The target is the BetR N-terminal domain-containing transcription regulator from Rothia, possibly just one domain of it: MYFMNTGRSISVEVGMNVRAELARSGQTIAAAATALNMSAPAFRRRLKGQVPFNVAELKEIQRITGTPFSDLVKVTEKAIAV

The starting binder is an antibody Fv: VH: QVQLQQSGAELVRPGTSVKISCKASGYDSTDSWLGWVKQRPGHGLEWIGDIYPGEGKINYNEKFKGKATLTADTSSSTAYMQLSSLTSEDSAVYFCATNIVYTQYWGQGTTLTVSS VL: DIQMTQSSSSFSVSLGDRTTITCKASEDISNRLAWFQQKPGNAPRLLISGASILRTGVPSRFSGSGSGKDYTLSITSLQTEDVATYYCQQYRKLPRTFGGGTKLEIK

Computed backbone of the complex, before any changes:
Amino acid sequence: MYFMNTGRSISVEVGMNVRAELARSGQTIAAAATALNMSAPAFRRRLKGQVPFNVAELKEIQRITGTPFSDLVKVTEKAIAV
Amino acid sequence: QVQLQQSGAELVRPGTSVKISCKASGYDSTDSWLGWVKQRPGHGLEWIGDIYPGEGKINYNEKFKGKATLTADTSSSTAYMQLSSLTSEDSAVYFCATNIVYTQYWGQGTTLTVSS
Amino acid sequence: DIQMTQSSSSFSVSLGDRTTITCKASEDISNRLAWFQQKPGNAPRLLISGASILRTGVPSRFSGSGSGKDYTLSITSLQTEDVATYYCQQYRKLPRTFGGGTKLEIK
């Protein structure tokens, strides 16, 4: 029987990946938000997973950070803790 | 236009300290990481550390902790790297650099010569 | 620290030739690799990040490839302005580390 993954949502995990890759590449949240033509608050909502990043936004993040797209969308599976 | 202007060449004696500056213009330097790189002939390039003035964050290469101190003066848009207890191994060209989205900008380099 | 090895320190190439420069990491860096060009008296210039993503303003004759630990910079149709030293850099983990450099010279 497979364990259901009840950890963080996909949007939260993607947001965490984006934040980590901005740091790796020496980019700031404010600069990335400007490059995506969005406000810093709107960008932070995506970093928190409150709003999902769309594909076009993630491809631009890839261009900014040099991160493989697969690593931006990577989701960590966890055993269900009870 | 984005520009990083570094201070001029330094000739100093061993055991002293030196402070190299990097003045930013054409962008908001408080909203960008500024990195420092050492280049010594025969030793290639070494990352020293970086500073984010807007949040007071600093990362050091452990190799340079105790040797290099990174600071910034946001009112003058100028970052500083102080090198202490200088030896001949500190003789090098030092660069500052920043990433602004799709483009990386570099200072012109500062030559430090430590001579007895 | 992640060691970056460029096995060739220098070599001579002919104008118009295809040239490759290799870089090996001591552990998997998952494509967090940058390539820099440096000419004497100048600061380094970022050419490629993410192993294969060409930065703005870099001629299309430059390309990058590789994965895991093994990476390559390719220059097709070598031009005189491509005479320089080329460095790889990993940014997978701190401290960021560079390869020793590969100097290209004209035959």

Numbering runs sequentially along each chain. Antibody residues are labeled heavy or light, and unlabeled residues belong to the target. All structures and binding changes here are computed predictions, not observations.

The site has two main stretches, E21 to A35 and E60 to D71, each with a loop between helices. The heavy chain covers S25 to T28 and reaches A31, A35, E60, R63 and I64. The light chain meets E21, R24 and much of Q62 to D71. Each trial mutates the best design so far, called the template.

## Trial 1: Light 32, 50 and 55

The mutations are light R32Q, G50M and R55K. Light R32 forms salt bridges with E21 and D71, light G50 grazes G66, and light R55 hydrogen-bonds to the R63 backbone. In silico, affinity falls far below the template's. No reliable bound structure emerges, so lost charge pairing and crowding by methionine are only possible explanations.

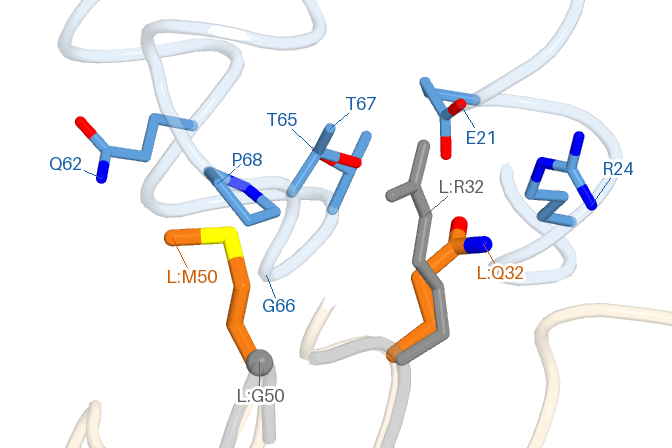
Light R32Q and G50M overlaid on the earlier pose near E21 and G66, with old side chains gray, new ones orange and target residues blue. Each close-up shows one of several predicted models, with close polar atoms joined by dashes; the text goes by what most predictions agree on, which may be fewer bonds.

## Trial 2: Heavy 32, light 91

Heavy S32G alters a residue that brushes T28, while light Y91P replaces a tyrosine that rests against R24 and hydrogen-bonds to the T65 backbone. Following these mutations, the target is predicted to be bound far worse than by the template. The binding mode is uncertain, but proline removes the aromatic ring and may distort the loop.

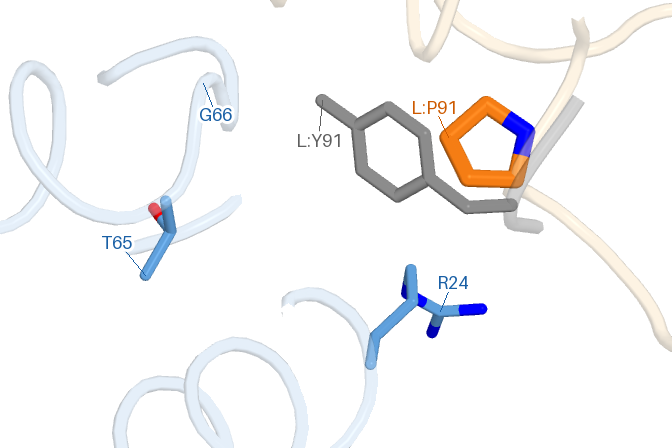
Light Y91P with R24, T65 and G66.

## Trial 3: Heavy 52 and 99, light 55

Heavy Y52Q, heavy N99D and light R55Y change residues that, respectively, lean on T28, bond to the S25 backbone and bond to the R63 backbone. Assessed computationally, the binder greatly underperforms the template and cannot be placed with confidence. Aspartate may be a poor substitute because it lacks asparagine's side-chain hydrogen-bond donor.

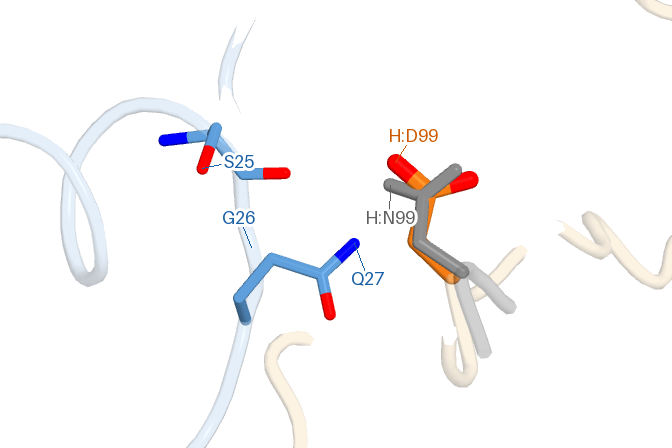
Heavy N99D with S25, G26 and Q27.

## Trial 4: Light 49, 91 and 96

Light S49Y enlarges a framework residue that skims G66. Light Y91N removes the ring against R24, and light R96T replaces a hydrogen-bond partner of the R24 backbone. We would expect binding to be much weaker than the template's. The new contacts are unresolved, though a looser hold around R24 is plausible.

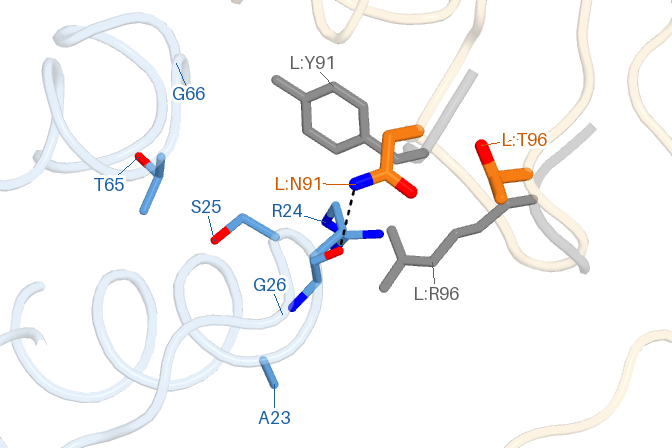
Light Y91N and R96T with R24, S25 and T65.

## Trial 5: Light 31, 32 and 50

Light N31T, R32K and G50V alter the contact with P68, the salt bridges to E21 and D71, and the glancing approach to G66. Modelled affinity declines steeply relative to the template, with no dependable placement. Lysine keeps the charge, so arginine's shape may matter, or either accompanying mutation may be responsible.

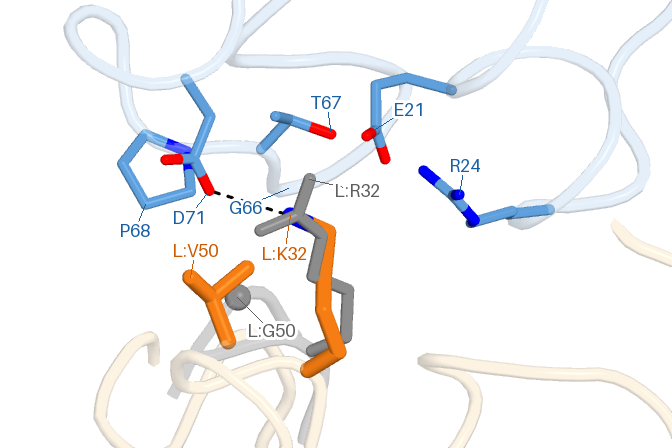
Light R32K and G50V with E21, G66 and D71.

## Trial 6: Leucine at heavy 101

Heavy V101L lengthens a CDR-H3 side chain that sits against A31, A35 and I64, while its backbone hydrogen-bonds to Q27. The target is predicted to be bound worse than by the template. Leucine keeps the Q27 bond and touches A31 and A35 but loses I64, suggesting that it fits awkwardly between the helices.

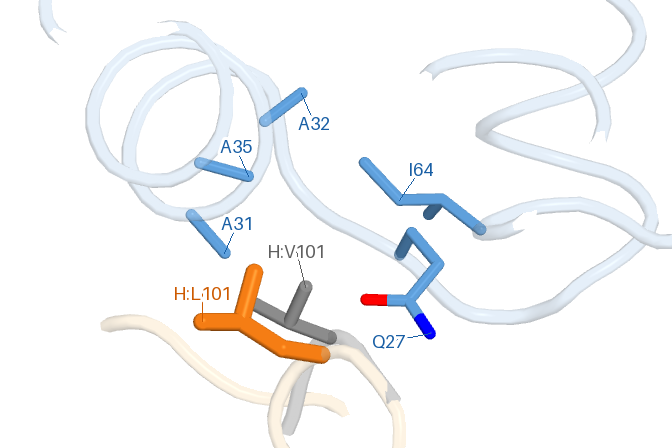
Heavy V101L with Q27, A31, A35 and I64.

## Trial 7: Alanine at heavy 101

Heavy V101A shortens the same valine, trimming the branches that meet A31, A35 and I64. In the calculation, this binder outperforms the template and replaces it. Alanine gives up that packing but keeps the backbone bond to Q27. The contacts alone do not explain the gain, though a small residue may let the loop settle more easily.

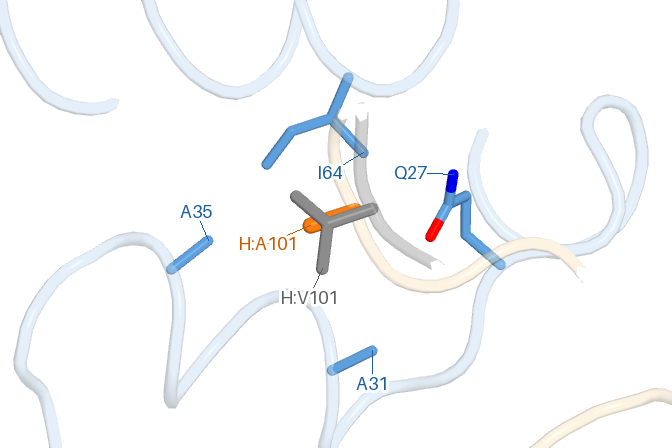
Heavy V101A with Q27, A31, A35 and I64.

## Trial 8: Light 30, 91 and 92

The mutations are light S30R, Y91F and R92Y. Light S30 scarcely reaches P68 and D71. Light Y91 lies against R24 and S25 and bonds to the T65 and G66 backbones. Light R92 bonds to R24 through its own backbone, with the positive charges close together.

We would expect stronger binding than the template's, and all three mutations carry forward. Light R30 forms a salt bridge with D71, light F91 keeps the packing without the hydrogen bonds, and light Y92 keeps its backbone bond while resting against R24. Better charge matching is a likely contributor, although no mutation is isolated.

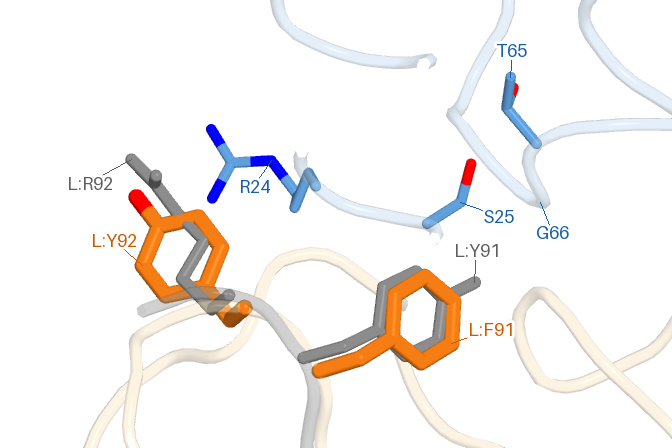
Light Y91F and R92Y with R24, S25, T65 and G66.

## Trial 9: Heavy 32 and 102, light 91

Heavy S32N, at the edge of T28, accompanies heavy Y102I and light F91G. Heavy Y102 contacts A35, R63 and I64 and hydrogen-bonds to E60, while light F91 covers R24 and S25. In silico, affinity drops far below the template's. No trustworthy complex results, but removing both rings probably sacrifices substantial packing.

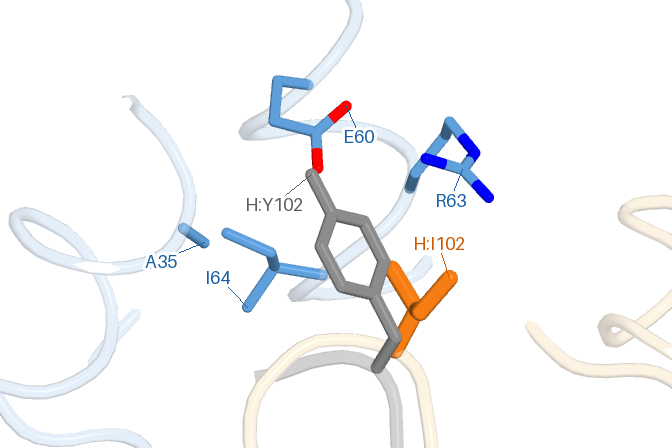
Heavy Y102I with A35, E60, R63 and I64.

## Trial 10: Light 32 and 96

Light R32L and R96N replace the arginine bridging E21 and D71 and the one bonded to the R24 backbone. Following these mutations, the target is expected to be bound far worse than by the template. The geometry is uncertain, but leucine cannot pair with carboxylates, which may account for part of the loss.

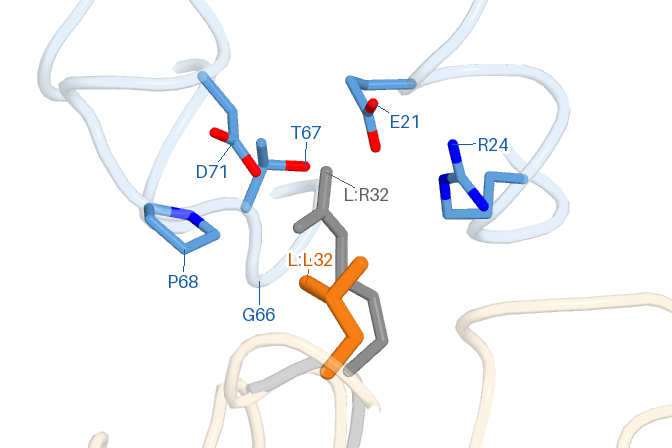
Light R32L overlaid on the earlier pose near E21, R24 and D71.

## Trial 11: Light 55

Light R55D reverses the charge of the residue bonded to the R63 backbone. Assessed by modelling, the binder greatly underperforms the template. Aspartate makes no lasting target contact. Elsewhere, heavy Y102 gains packing with E60 and light R32 with D71, while light R30 nears the similarly charged K74. The likely problem is that aspartate can neither reach nor donate to the backbone carbonyl.

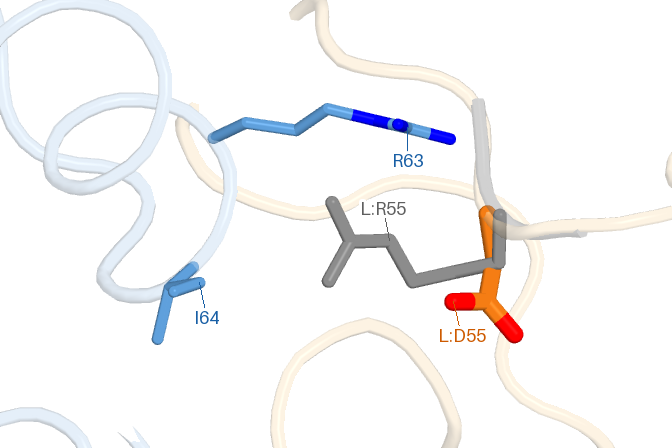
Light R55D with R63 and I64.

## Trial 12: Tyrosine at heavy 101

Heavy A101Y puts a large ring where alanine offers only its backbone bond to Q27. We would expect far weaker binding than the template's. Tyrosine keeps the bond and adds contacts with A31, T34 and A35, while light R30 again approaches K74. With alanine ahead of valine, and valine ahead of leucine, bulk here seems to cost more than its contacts return.

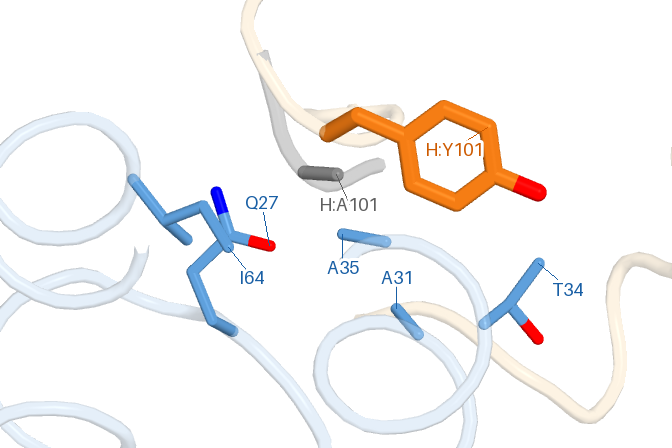
Heavy A101Y with Q27, A31, T34 and A35.

## Trial 13: Light 32

Light R32N shortens and neutralizes the arginine that pairs with E21 and D71 and lies against R24. Computed affinity declines sharply relative to the template, and no convincing bound arrangement is found. This single mutation suggests that the salt bridges outweigh any repulsion from R24, consistent with the earlier glutamine and leucine variants.

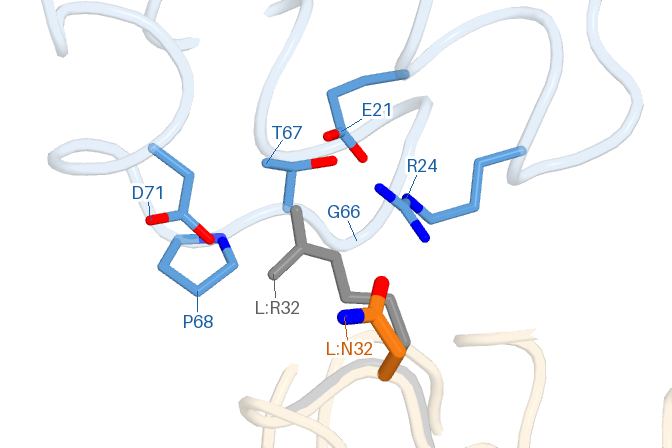
Light R32N overlaid on the earlier pose near E21, R24 and D71.

## Trial 14: Heavy 99, light 92

Heavy N99Q lengthens the amide bonded to the S25 backbone, and light Y92Q replaces a ring resting on R24. The target is predicted to be bound better than by the template, so both mutations carry forward. Heavy Q99 keeps the S25 bond and adds packing against Q27. Light Q92 retains only its backbone bond to R24, and light R30 now sits near R24. The extra reach at heavy 99 may help, but the two effects cannot be separated.

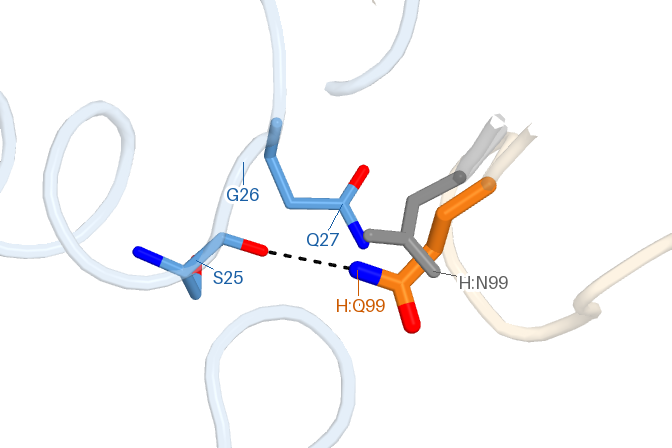
Heavy N99Q with S25, G26 and Q27.

## Trial 15: Light 30 and 50

Light R30S removes a positive charge near R24, and light G50L adds a side chain where glycine skirts G66. In the prediction, the binder falls far short of the template, with no well-defined placement. Methionine, valine and leucine at light 50 all accompany large losses, suggesting limited room, although none is tested alone.

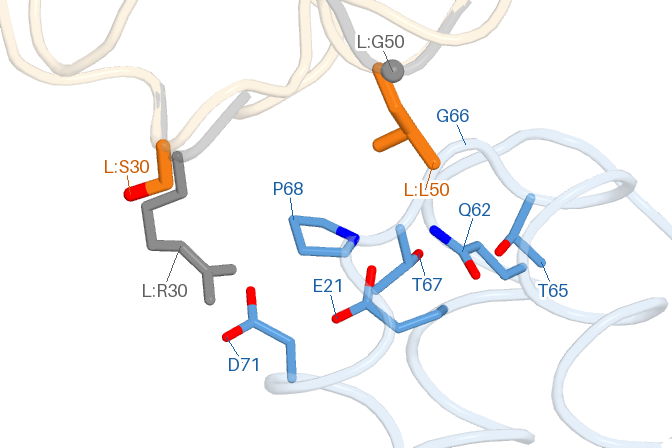
Light R30S and G50L overlaid on the earlier pose near G66, P68 and D71.

## Trial 16: Heavy 34, light 30 and 92

Heavy L34I changes a residue with no persistent target contact. Light R30S removes the arginine near R24, and light Q92R changes a residue whose backbone bonds to R24. We would expect weaker binding than the template's. Heavy I34 stays off the target, light S30 grazes D71, and light R92 keeps the bond but brings its charge beside R24. That repulsion may contribute.

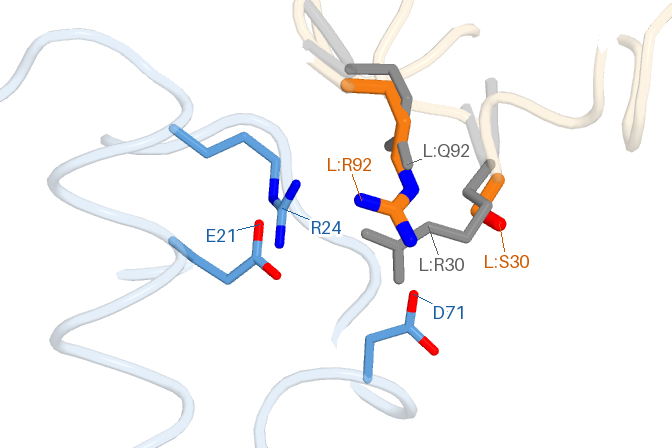
Light R30S and Q92R with E21, R24 and D71.

## Trial 17: Heavy 102, light 55

Heavy Y102F removes the hydroxyl from the tyrosine bonded to E60, and light R55D replaces the partner of the R63 backbone. In silico, affinity is far lower than the template's. Phenylalanine preserves the packing without the E60 bond, and light D55 disengages. Heavy Q99 loses S25 and Q27, and heavy A101 loses a contact it has with I64 in this template, although light T56 gains a bond to R63 and light F91 meets G66. Light R55D is costly alone, so the hydroxyl's value remains unclear.

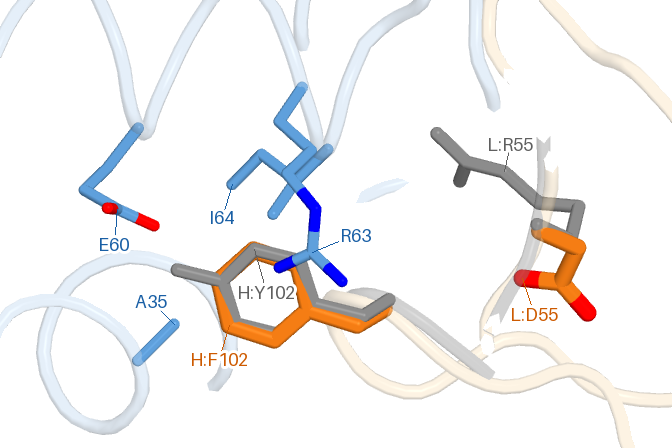
Heavy Y102F and light R55D with A35, E60, R63 and I64.

## Trial 18: Heavy 32, light 53 and 92

Heavy S32H, light I53T and light Q92D change residues that, respectively, brush T28, lie against Q62 and G66, and make a backbone bond to R24. The target is expected to be bound far worse than by the template. Heavy H32 meets A31, light T53 trades its packing for a hydrogen bond to Q62, and light D92 adds a salt bridge with R24. Heavy A101 loses I64. Lost packing and the cost of burying polar groups may outweigh the new bonds.

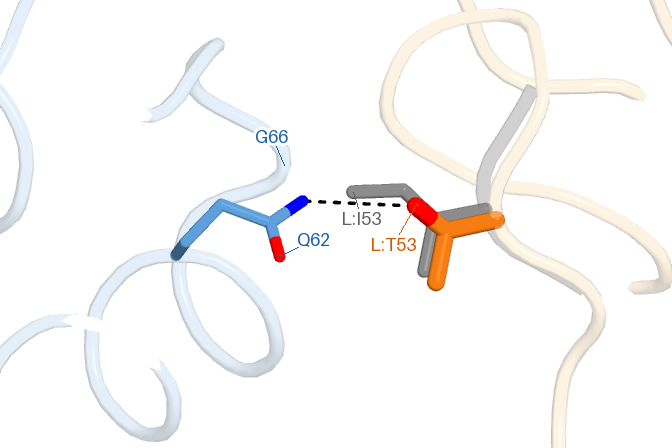
Light I53T with Q62 and G66.

## What the predictions favor

The best design comes from trial 14 and is predicted to bind far better than the start. It carries heavy N99Q and V101A with light S30R, Y91F and R92Q.

Its sequence is: VH: QVQLQQSGAELVRPGTSVKISCKASGYDSTDSWLGWVKQRPGHGLEWIGDIYPGEGKINYNEKFKGKATLTADTSSSTAYMQLSSLTSEDSAVYFCATQIAYTQYWGQGTTLTVSS VL: DIQMTQSSSSFSVSLGDRTTITCKASEDIRNRLAWFQQKPGNAPRLLISGASILRTGVPSRFSGSGSGKDYTLSITSLQTEDVATYYCQQFQKLPRTFGGGTKLEIK

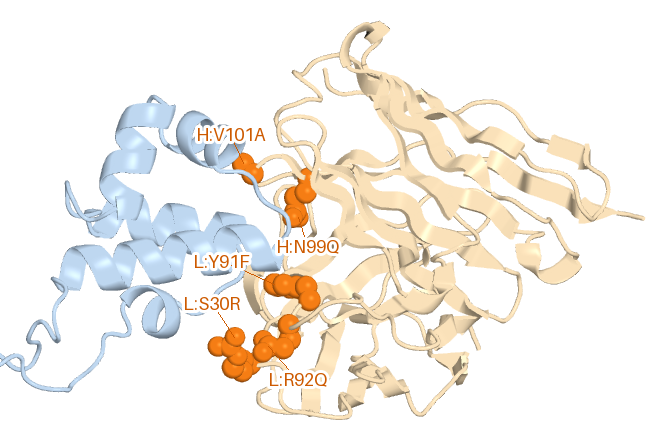
The final complex, with the target pale blue, the binder pale orange and side chains that differ from the start as orange spheres.

The clearest predicted preferences come from single mutations: arginine at light 32 to pair with E21 and D71, arginine at light 55 to reach the R63 backbone, and a small residue at heavy 101, whose backbone bonds to Q27.

Combined mutations give more tentative support to aromatic rings at heavy 102 and light 91, glutamine at heavy 99 for the S25 backbone, arginine at light 96 for the R24 backbone, a nonpolar residue at light 53 and a neutral one at light 92. Light R30 is less certain, since its salt bridge is absent from the final model. Heavy W33 and Y52 cover G26 and T28, but neither is probed alone.

Overall, the predictions favor keeping the arginines at light 32 and 55 while avoiding bulk at heavy 101 and, probably, large side chains at light 50 and either charge at light 92.